The target was a glutaredoxin domain-containing protein from Lachnospiraceae.

Target sequence (residues cited without a prefix): MKLIIYGTKTCKDCVDALEVLEQKNVRYLFLEFSDSIGNLKRFLKIRDTNPMFNPVKEKGGIGVPLFVFEDGTMTFELDDVLARIDAASE

Starting antibody Fv (heavy chain H: and light chain L:, each numbered sequentially): VH: QVQLVQSGAEVKKPGASVKVSCKASGYTSKADYINWMRQAPGQGLEWMGWIIEVGGSKTYADKFQGRVTFTLDTSISTAYMELSRLRSDDTAVYYCARERPGGNFARDYWGQGTLVTVSS VL: DVVMTQSPLSLPVTLGQPASISCRSSQSLEFPFVVNFLHWYLQKPGQSPQLLIYLGSDRYSGVPDRFSGSGSGTDFTLKISRVEAEDVGVYYCMQVLYSPPTFGQGTKLEIK

Predicted structure:
């Protein structure tokens, strides 16, 4: 299973998520905002066009970590990622 | 700085085994993948698989399943690749390479390569 | 397995002139929202491969800006705006979306 994660290492939820995924040997791509303006631009295009971010914007949040799956579905919740990993493994 | 230093060239007969070492120095992590690739003379690159310390996981390319074994000796920061039942078409330069988690599945640091020659 | 096809296989270039290398995959390498799992490596004579471009277009640390990558899906291009003597070697594209990861056949760049 391929997994993309948008975020930044100054975000505790992002760091905590990466540590869990590493311990489970989950292969992921972390698109760190501070590494490239392009990563932030990719993220903002999603955030600006996807209504899942409406509650986040109302509370003044960024919406990270954002988990993106191969089929294009997305979640803010590590537990959703772990459930999908468990369903995919035998 | 990260450096991967591999063992020296080897000459083997068909049917024998070879064990290539790859010693990591500099900043490394238990979550780093060590990938193995090979390159036959005048040919392109071929992926053989990877090994990682965290969780004790490894994966072998289907072509090498049953003939290749990856191991780690974490006390000396060294990965090993053993290829058995050698054939003449196993003659190649064998490379180890680091792949960081979150690192775009890119192999960013490579060992210098180990030439294995299989001749009768 | 995903087949990676490079063109040309041999590329003689005059110093200071541009060079362009094509890479085509048998399956799309695009992950949702414009992320392409295609990397470019340079293998200089007598050396191991070194990473140049990752994700189709992003330069690896320390790679000169005369190197650029473009393309998406199945068609990718590596360009060198002005070839220097140190650019001699074999260029490989590599896909990392599908298992096993696979390489193109290589493009040998030479100074003519």

All structures and effects on binding described here came from a structure prediction model, not from laboratory measurement.

## Step 1: L:Y60F

L:Y60F removed the hydroxyl from a CDR-L2 tyrosine that had no stable contact with the target. It would seem that the swap left predicted affinity about where it was, so the starting Fv remained the working design. L:F60 also made no lasting contact, which probably explains the indifference, although the salt bridge from L:D58 to R42 disappeared.

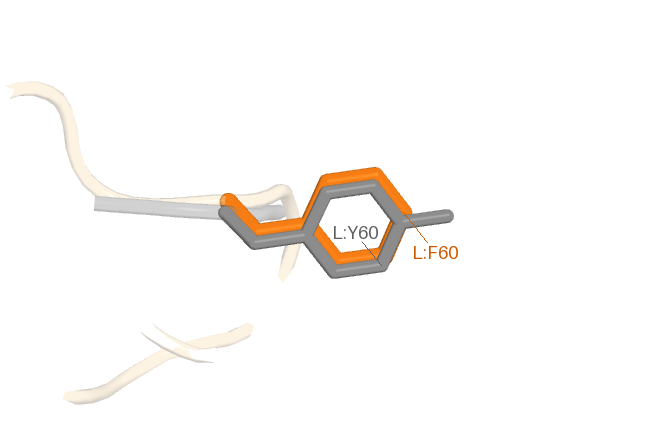
L:Y60F, with the old side chain gray and the new one orange; target residues, blue in close-ups, were too distant to draw here. These views use one predicted model apiece and draw its polar contacts as dashes; the text follows the consensus of the predictions, so the two can differ.

## Step 2: H:V54A, L:P32G, L:F37R

Before these swaps, H:V54 rested against Q23, L:P32 against E70 and G72, and L:F37 against I4 and L29. The variant's computed affinity was far lower than that of the working design, and it was dropped. The model could not place the binder reliably. Putting a charged arginine against the nonpolar I4 and L29 was a plausible cause, but the other swaps could have contributed.

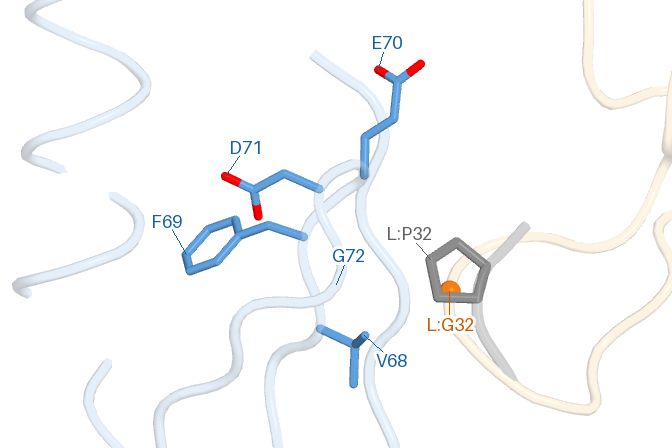
L:P32G beside the target stretch from V68 to G72.

## Step 3: L:V34D

L:V34D put an acid in place of a CDR-L1 valine that only grazed R42. From what the model said, it likely enhanced binding, and it entered the working design. L:D34 formed a salt bridge with K45. A negative charge presumably suited this basic side of the target helix better than a nonpolar group with little to lean on.

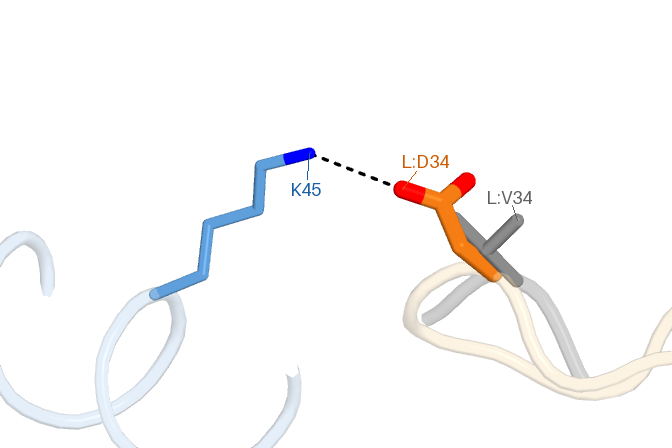
L:V34D with target residue K45.

## Step 4: H:V54S, H:G55R, L:D34Q

In CDR-H2, H:V54 lay against Q23 and made a backbone hydrogen bond to N25, which H:G55 just brushed; L:D34 paired with K45. With all three swapped, the predicted strength of binding persisted, and the working design was unchanged.

H:S54 had no stable contact, but H:R55 hydrogen-bonded to N25 and the E22 backbone, and H:I52 settled against N25. L:Q34 held K45 through a hydrogen bond instead of a salt bridge. The gains and losses may have cancelled.

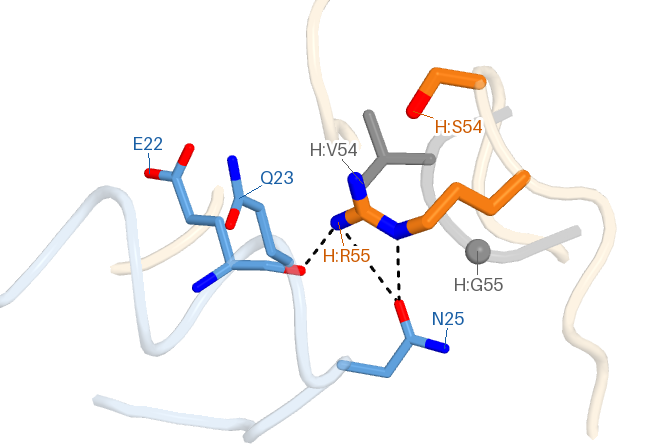
H:G55R and H:V54S with target residues E22, Q23 and N25.

## Step 5: L:P32G

This swap removed the CDR-L1 proline ring that sat on E70 and G72. Taken alone, L:P32G was predicted to bind less tightly than the working design, and it was not kept. The glycine made a backbone hydrogen bond to Y6, but the ring's packing was gone and neighbouring L:F31 lost V68. Proline probably supplied both a contact surface and the stiffness to position the loop.

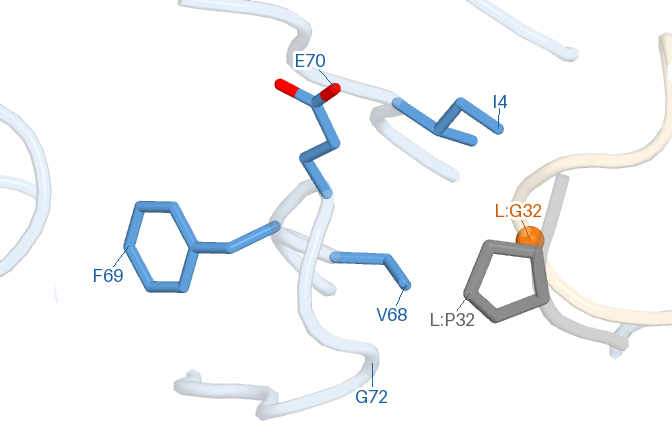
L:P32G with target residues I4, V68, F69, E70 and G72.

## Step 6: L:F31E, L:Y54P, L:L97F

L:F31 nestled among K2, I4, V68, F69 and E70, the framework residue L:Y54 skimmed D35 and S36, and L:L97 leaned on K2. With these three swaps present, the binder's modelled hold loosened sharply, and they were discarded. No reliable binding position emerged. Glutamate in a largely nonpolar site beside E70 was a likely liability, as was a framework proline, but their effects could not be separated.

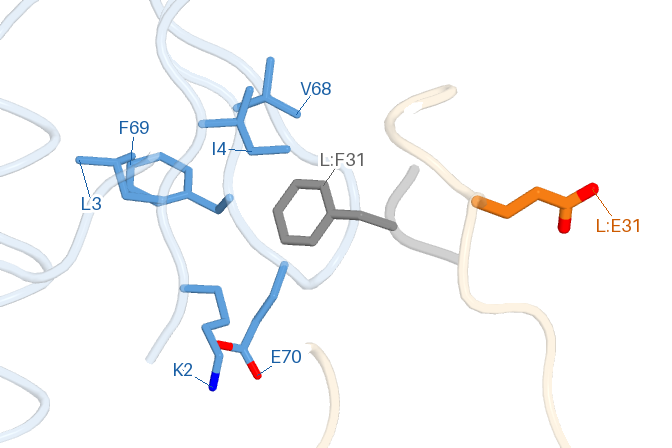
L:F31E with target residues K2 to I4 and V68 to E70.

## Step 7: H:P101N, L:F33K

H:P101 in CDR-H3 touched E22, while L:F33 in CDR-L1 covered I46, V68 and M74. The pair of swaps appeared to leave predicted affinity lower, so the working design stood.

H:N101 packed against Y28 and hydrogen-bonded to the backbones of V26 and Y28. L:K33 found no steady partner, L:F31 lost V68, and L:P32 moved from E70 and G72 to V68. Losing the aromatic ring from a hydrophobic patch probably outweighed the new contacts, which also included H:Y33 with R27 and the L:D34 backbone with R42.

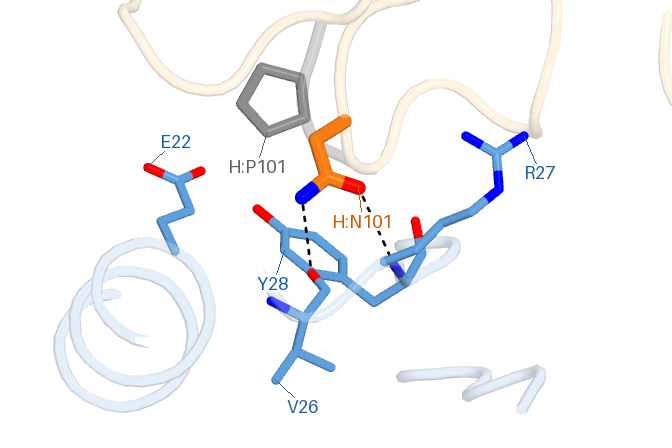
H:P101N with target residues E22, V26, R27 and Y28.

## Step 8: H:G102P, H:R107F

Both swaps fell in CDR-H3, where H:G102 shared a backbone hydrogen bond with F30 and H:R107 held a positive charge close to R27. Compared with the working design, the variant's computed affinity was seemingly higher, and both swaps were carried forward.

H:P102 only brushed Y28, L29 and F30, and H:F107 had no stable contact. H:Y33 and H:W50 came to rest on R27 and H:V54 on E22, while H:F105 lost Y28. Relief of the repulsion with R27 may have helped, as may a stiffer loop; neither swap was tried alone.

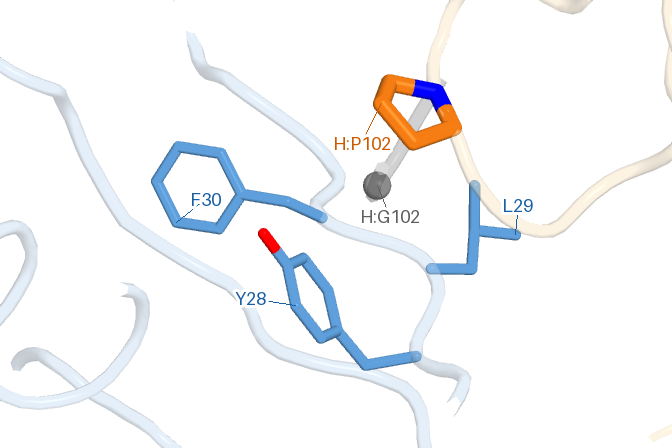
H:G102P with target residues Y28, L29 and F30.

## Step 9: H:Y33F, L:S57R

H:Y33 in CDR-H1 lay against R27, and L:S57 in CDR-L2 scarcely reached R42. According to the model, swapping them likely diminished binding, and the variant was set aside. H:F33 kept the R27 contact, whereas L:R57 brought a positive charge close to R42; H:V54 also lost E22. Repulsion between the arginines seemed the likelier cause, though a cost from the missing hydroxyl could not be excluded.

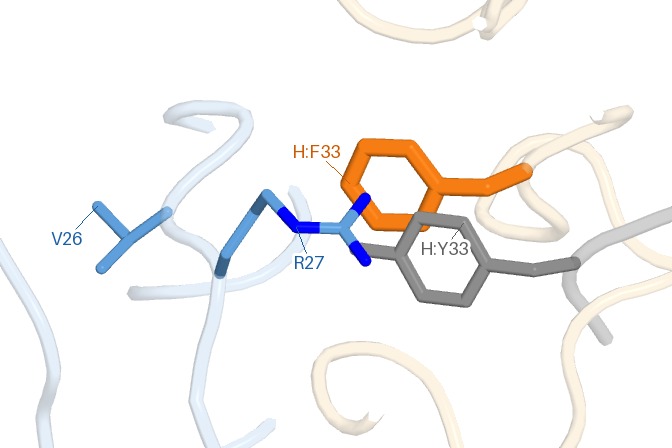
H:Y33F with target residues V26 and R27.

## Step 10: L:P32A, L:F33V

These swaps trimmed adjacent CDR-L1 residues: L:P32, on E70 and G72, and L:F33, on I46, V68 and M74. The predicted strength of binding shrank greatly, and neither was kept. L:A32 made no lasting contact, L:V33 met K45 instead of the hydrophobic patch, and L:F31 lost V68. The smaller side chains apparently could not fill this surface, despite being nonpolar.

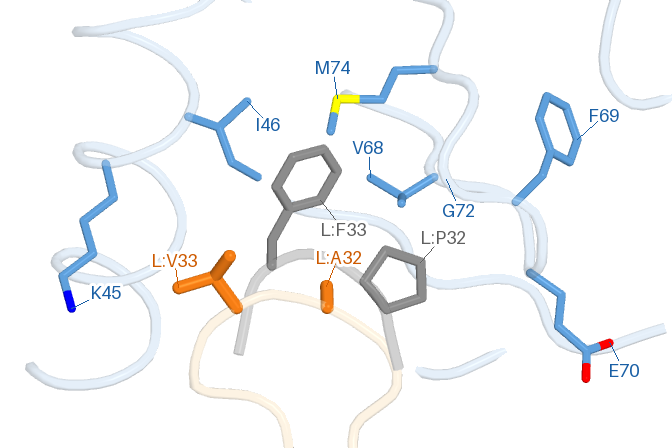
L:F33V and L:P32A with target residues K45, I46, V68 to E70, G72 and M74.

## Step 11: H:S57Y

H:S57Y enlarged a CDR-H2 serine that sat against N25. On its own, the variant was expected to bind about as tightly as the working design, which stayed as it was. The tyrosine kept the N25 contact and hydrogen-bonded to the Q23 backbone, but the backbone hydrogen bond from H:G55 to N25 was lost. This looked like an even trade.

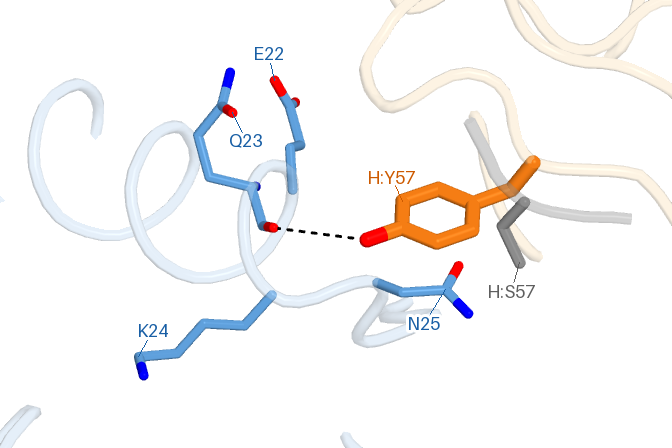
H:S57Y beside the target stretch from E22 to N25.

## Step 12: H:A31L, H:P101T, H:G103K

The old residues made only glancing contacts: H:A31 in CDR-H1 with E22, and in CDR-H3, H:P101 with L29 and F30 and H:G103 with R27 to L29. With these swaps in place, the binder's modelled hold tightened, and the variant became the working design.

H:K103 formed a salt bridge with E22, and H:T101 lay against F30 and hydrogen-bonded to D35; H:L31 had no steady partner. H:R100 gained a backbone hydrogen bond to K9, L:F31 reached L3, and L:V35 reached target L31. Meanwhile H:Y33 and H:W50 left R27, and H:V54 left E22. The new polar contacts of CDR-H3 plausibly drove the gain, though no single swap could be credited.

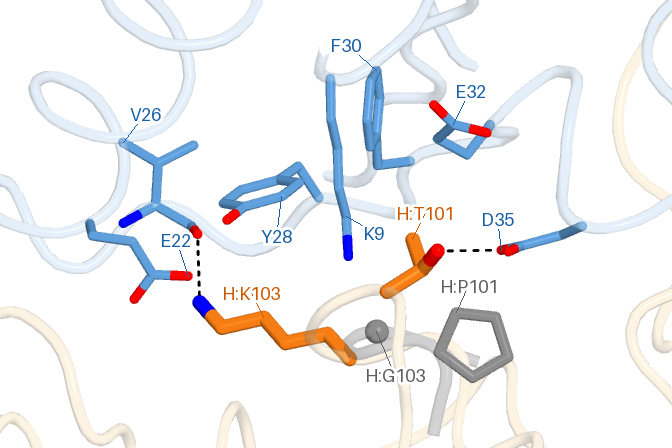
H:G103K and H:P101T with target residues including K9, E22, F30 and D35.

## Step 13: L:F31I, L:F37V, L:D58T

L:F31 spanned K2 to I4 and V68 to E70, L:F37 covered I4 and L29, and L:D58 made a hydrogen bond to S36 and a salt bridge with R42. It would seem that replacing them left predicted affinity far lower, and the working design was retained. The model found no dependable arrangement of the complex. Removing the aromatic rings and a charge pair together probably cost too much, but each swap's share was unknown.

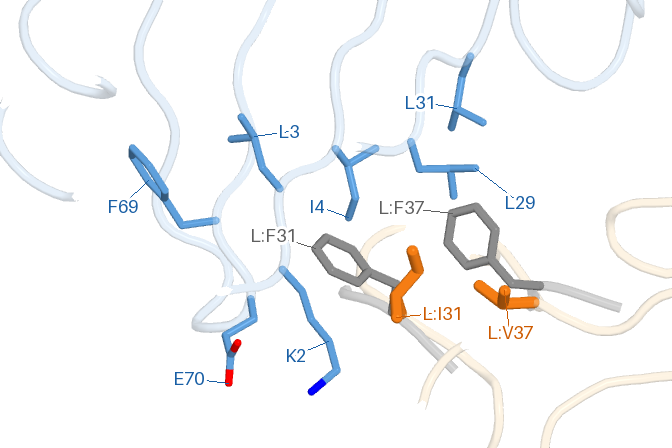
L:F31I and L:F37V with target residues K2 to I4, L29, L31, F69 and E70.

## Step 14: H:S57E, L:V96N

By now H:S57 had no stable contact, and L:V96 in CDR-L3 only grazed L29. The variant's computed affinity was lower than that of the working design, and it was dropped.

H:E57 just reached N25, L:N96 made a backbone hydrogen bond to K2, and the binder shifted on the target. H:Y33 and H:E99 engaged R27 and the H:P102 backbone bonded to that of F30, but H:R100 lost K9 and H:T101 lost F30 and D35. Those losses may explain the decline, though the contacts did not show why the binder moved.

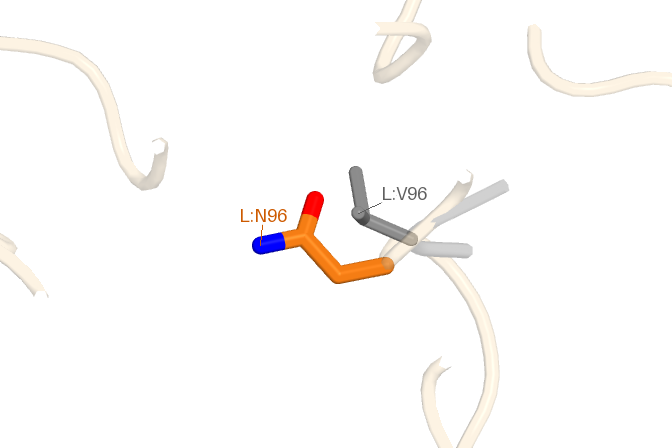
L:V96N, with the old binder laid onto the new pose and no target residue near enough to draw.

## Step 15: L:F33I

L:F33I put a branched aliphatic side chain in place of the ring lying across I46, V68, G72 and M74. From what the model said, it likely diminished binding by a wide margin, and it was not adopted. L:I33 made no stable contact, L:F31 lost V68, and L:P32 lost E70 and G72, while H:P102 gained packing against F30. Hydrophobicity alone seemed insufficient: the ring's reach and flat shape probably seated its neighbours too.

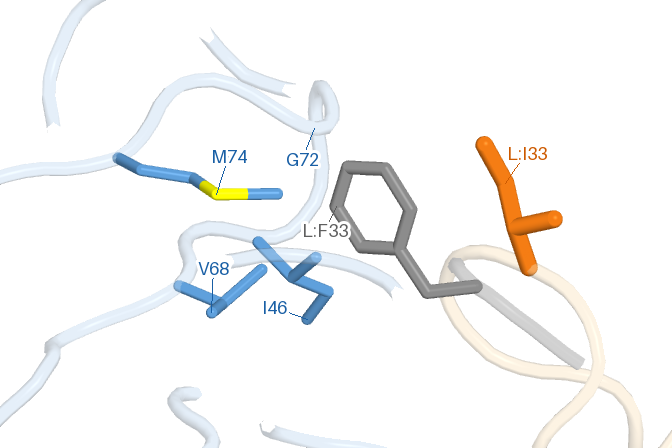
L:F33I with target residues I46, V68, G72 and M74.

## The resulting design and what the target wanted

The best design came from step 12 and carried L:V34D, H:G102P, H:R107F, H:A31L, H:P101T and H:G103K. It was predicted to bind far better than the starting Fv, with moderate confidence in the modelled interface.

Final sequence: VH: QVQLVQSGAEVKKPGASVKVSCKASGYTSKLDYINWMRQAPGQGLEWMGWIIEVGGSKTYADKFQGRVTFTLDTSISTAYMELSRLRSDDTAVYYCARERTPKNFAFDYWGQGTLVTVSS VL: DVVMTQSPLSLPVTLGQPASISCRSSQSLEFPFDVNFLHWYLQKPGQSPQLLIYLGSDRYSGVPDRFSGSGSGTDFTLKISRVEAEDVGVYYCMQVLYSPPTFGQGTKLEIK

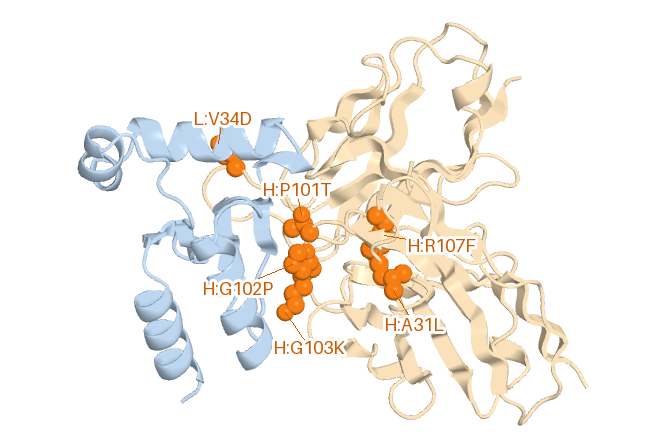
The final complex, with the target pale blue, the binder pale orange and side chains that differ from the start as orange spheres.

Above all, the predictions favored an aromatic CDR-L1 on the target's hydrophobic surface around I4, I46, V68 and M74. Single swaps supported phenylalanine at L:33 and proline at L:32. L:F31 and L:F37 also looked worth keeping, although they were only changed alongside other residues.

Around that core, the predictions favored complementary charges and hydrogen bonds. The clearest case was aspartate at L:34 facing K45, and L:D58 paired similarly with R42. In CDR-H3, combined swaps supported lysine at H:103 for E22, threonine at H:101 for F30 and D35, proline at H:102, and an uncharged residue at H:107. Changes in CDR-H2 brought no net predicted gain.

The predictions argued against smaller or charged replacements for the CDR-L1 phenylalanines, against glycine at L:32 and, less certainly, against positive charge beside R27 or R42. New hydrogen bonds elsewhere did not make up for disturbed CDR-L1 packing in any modelled variant.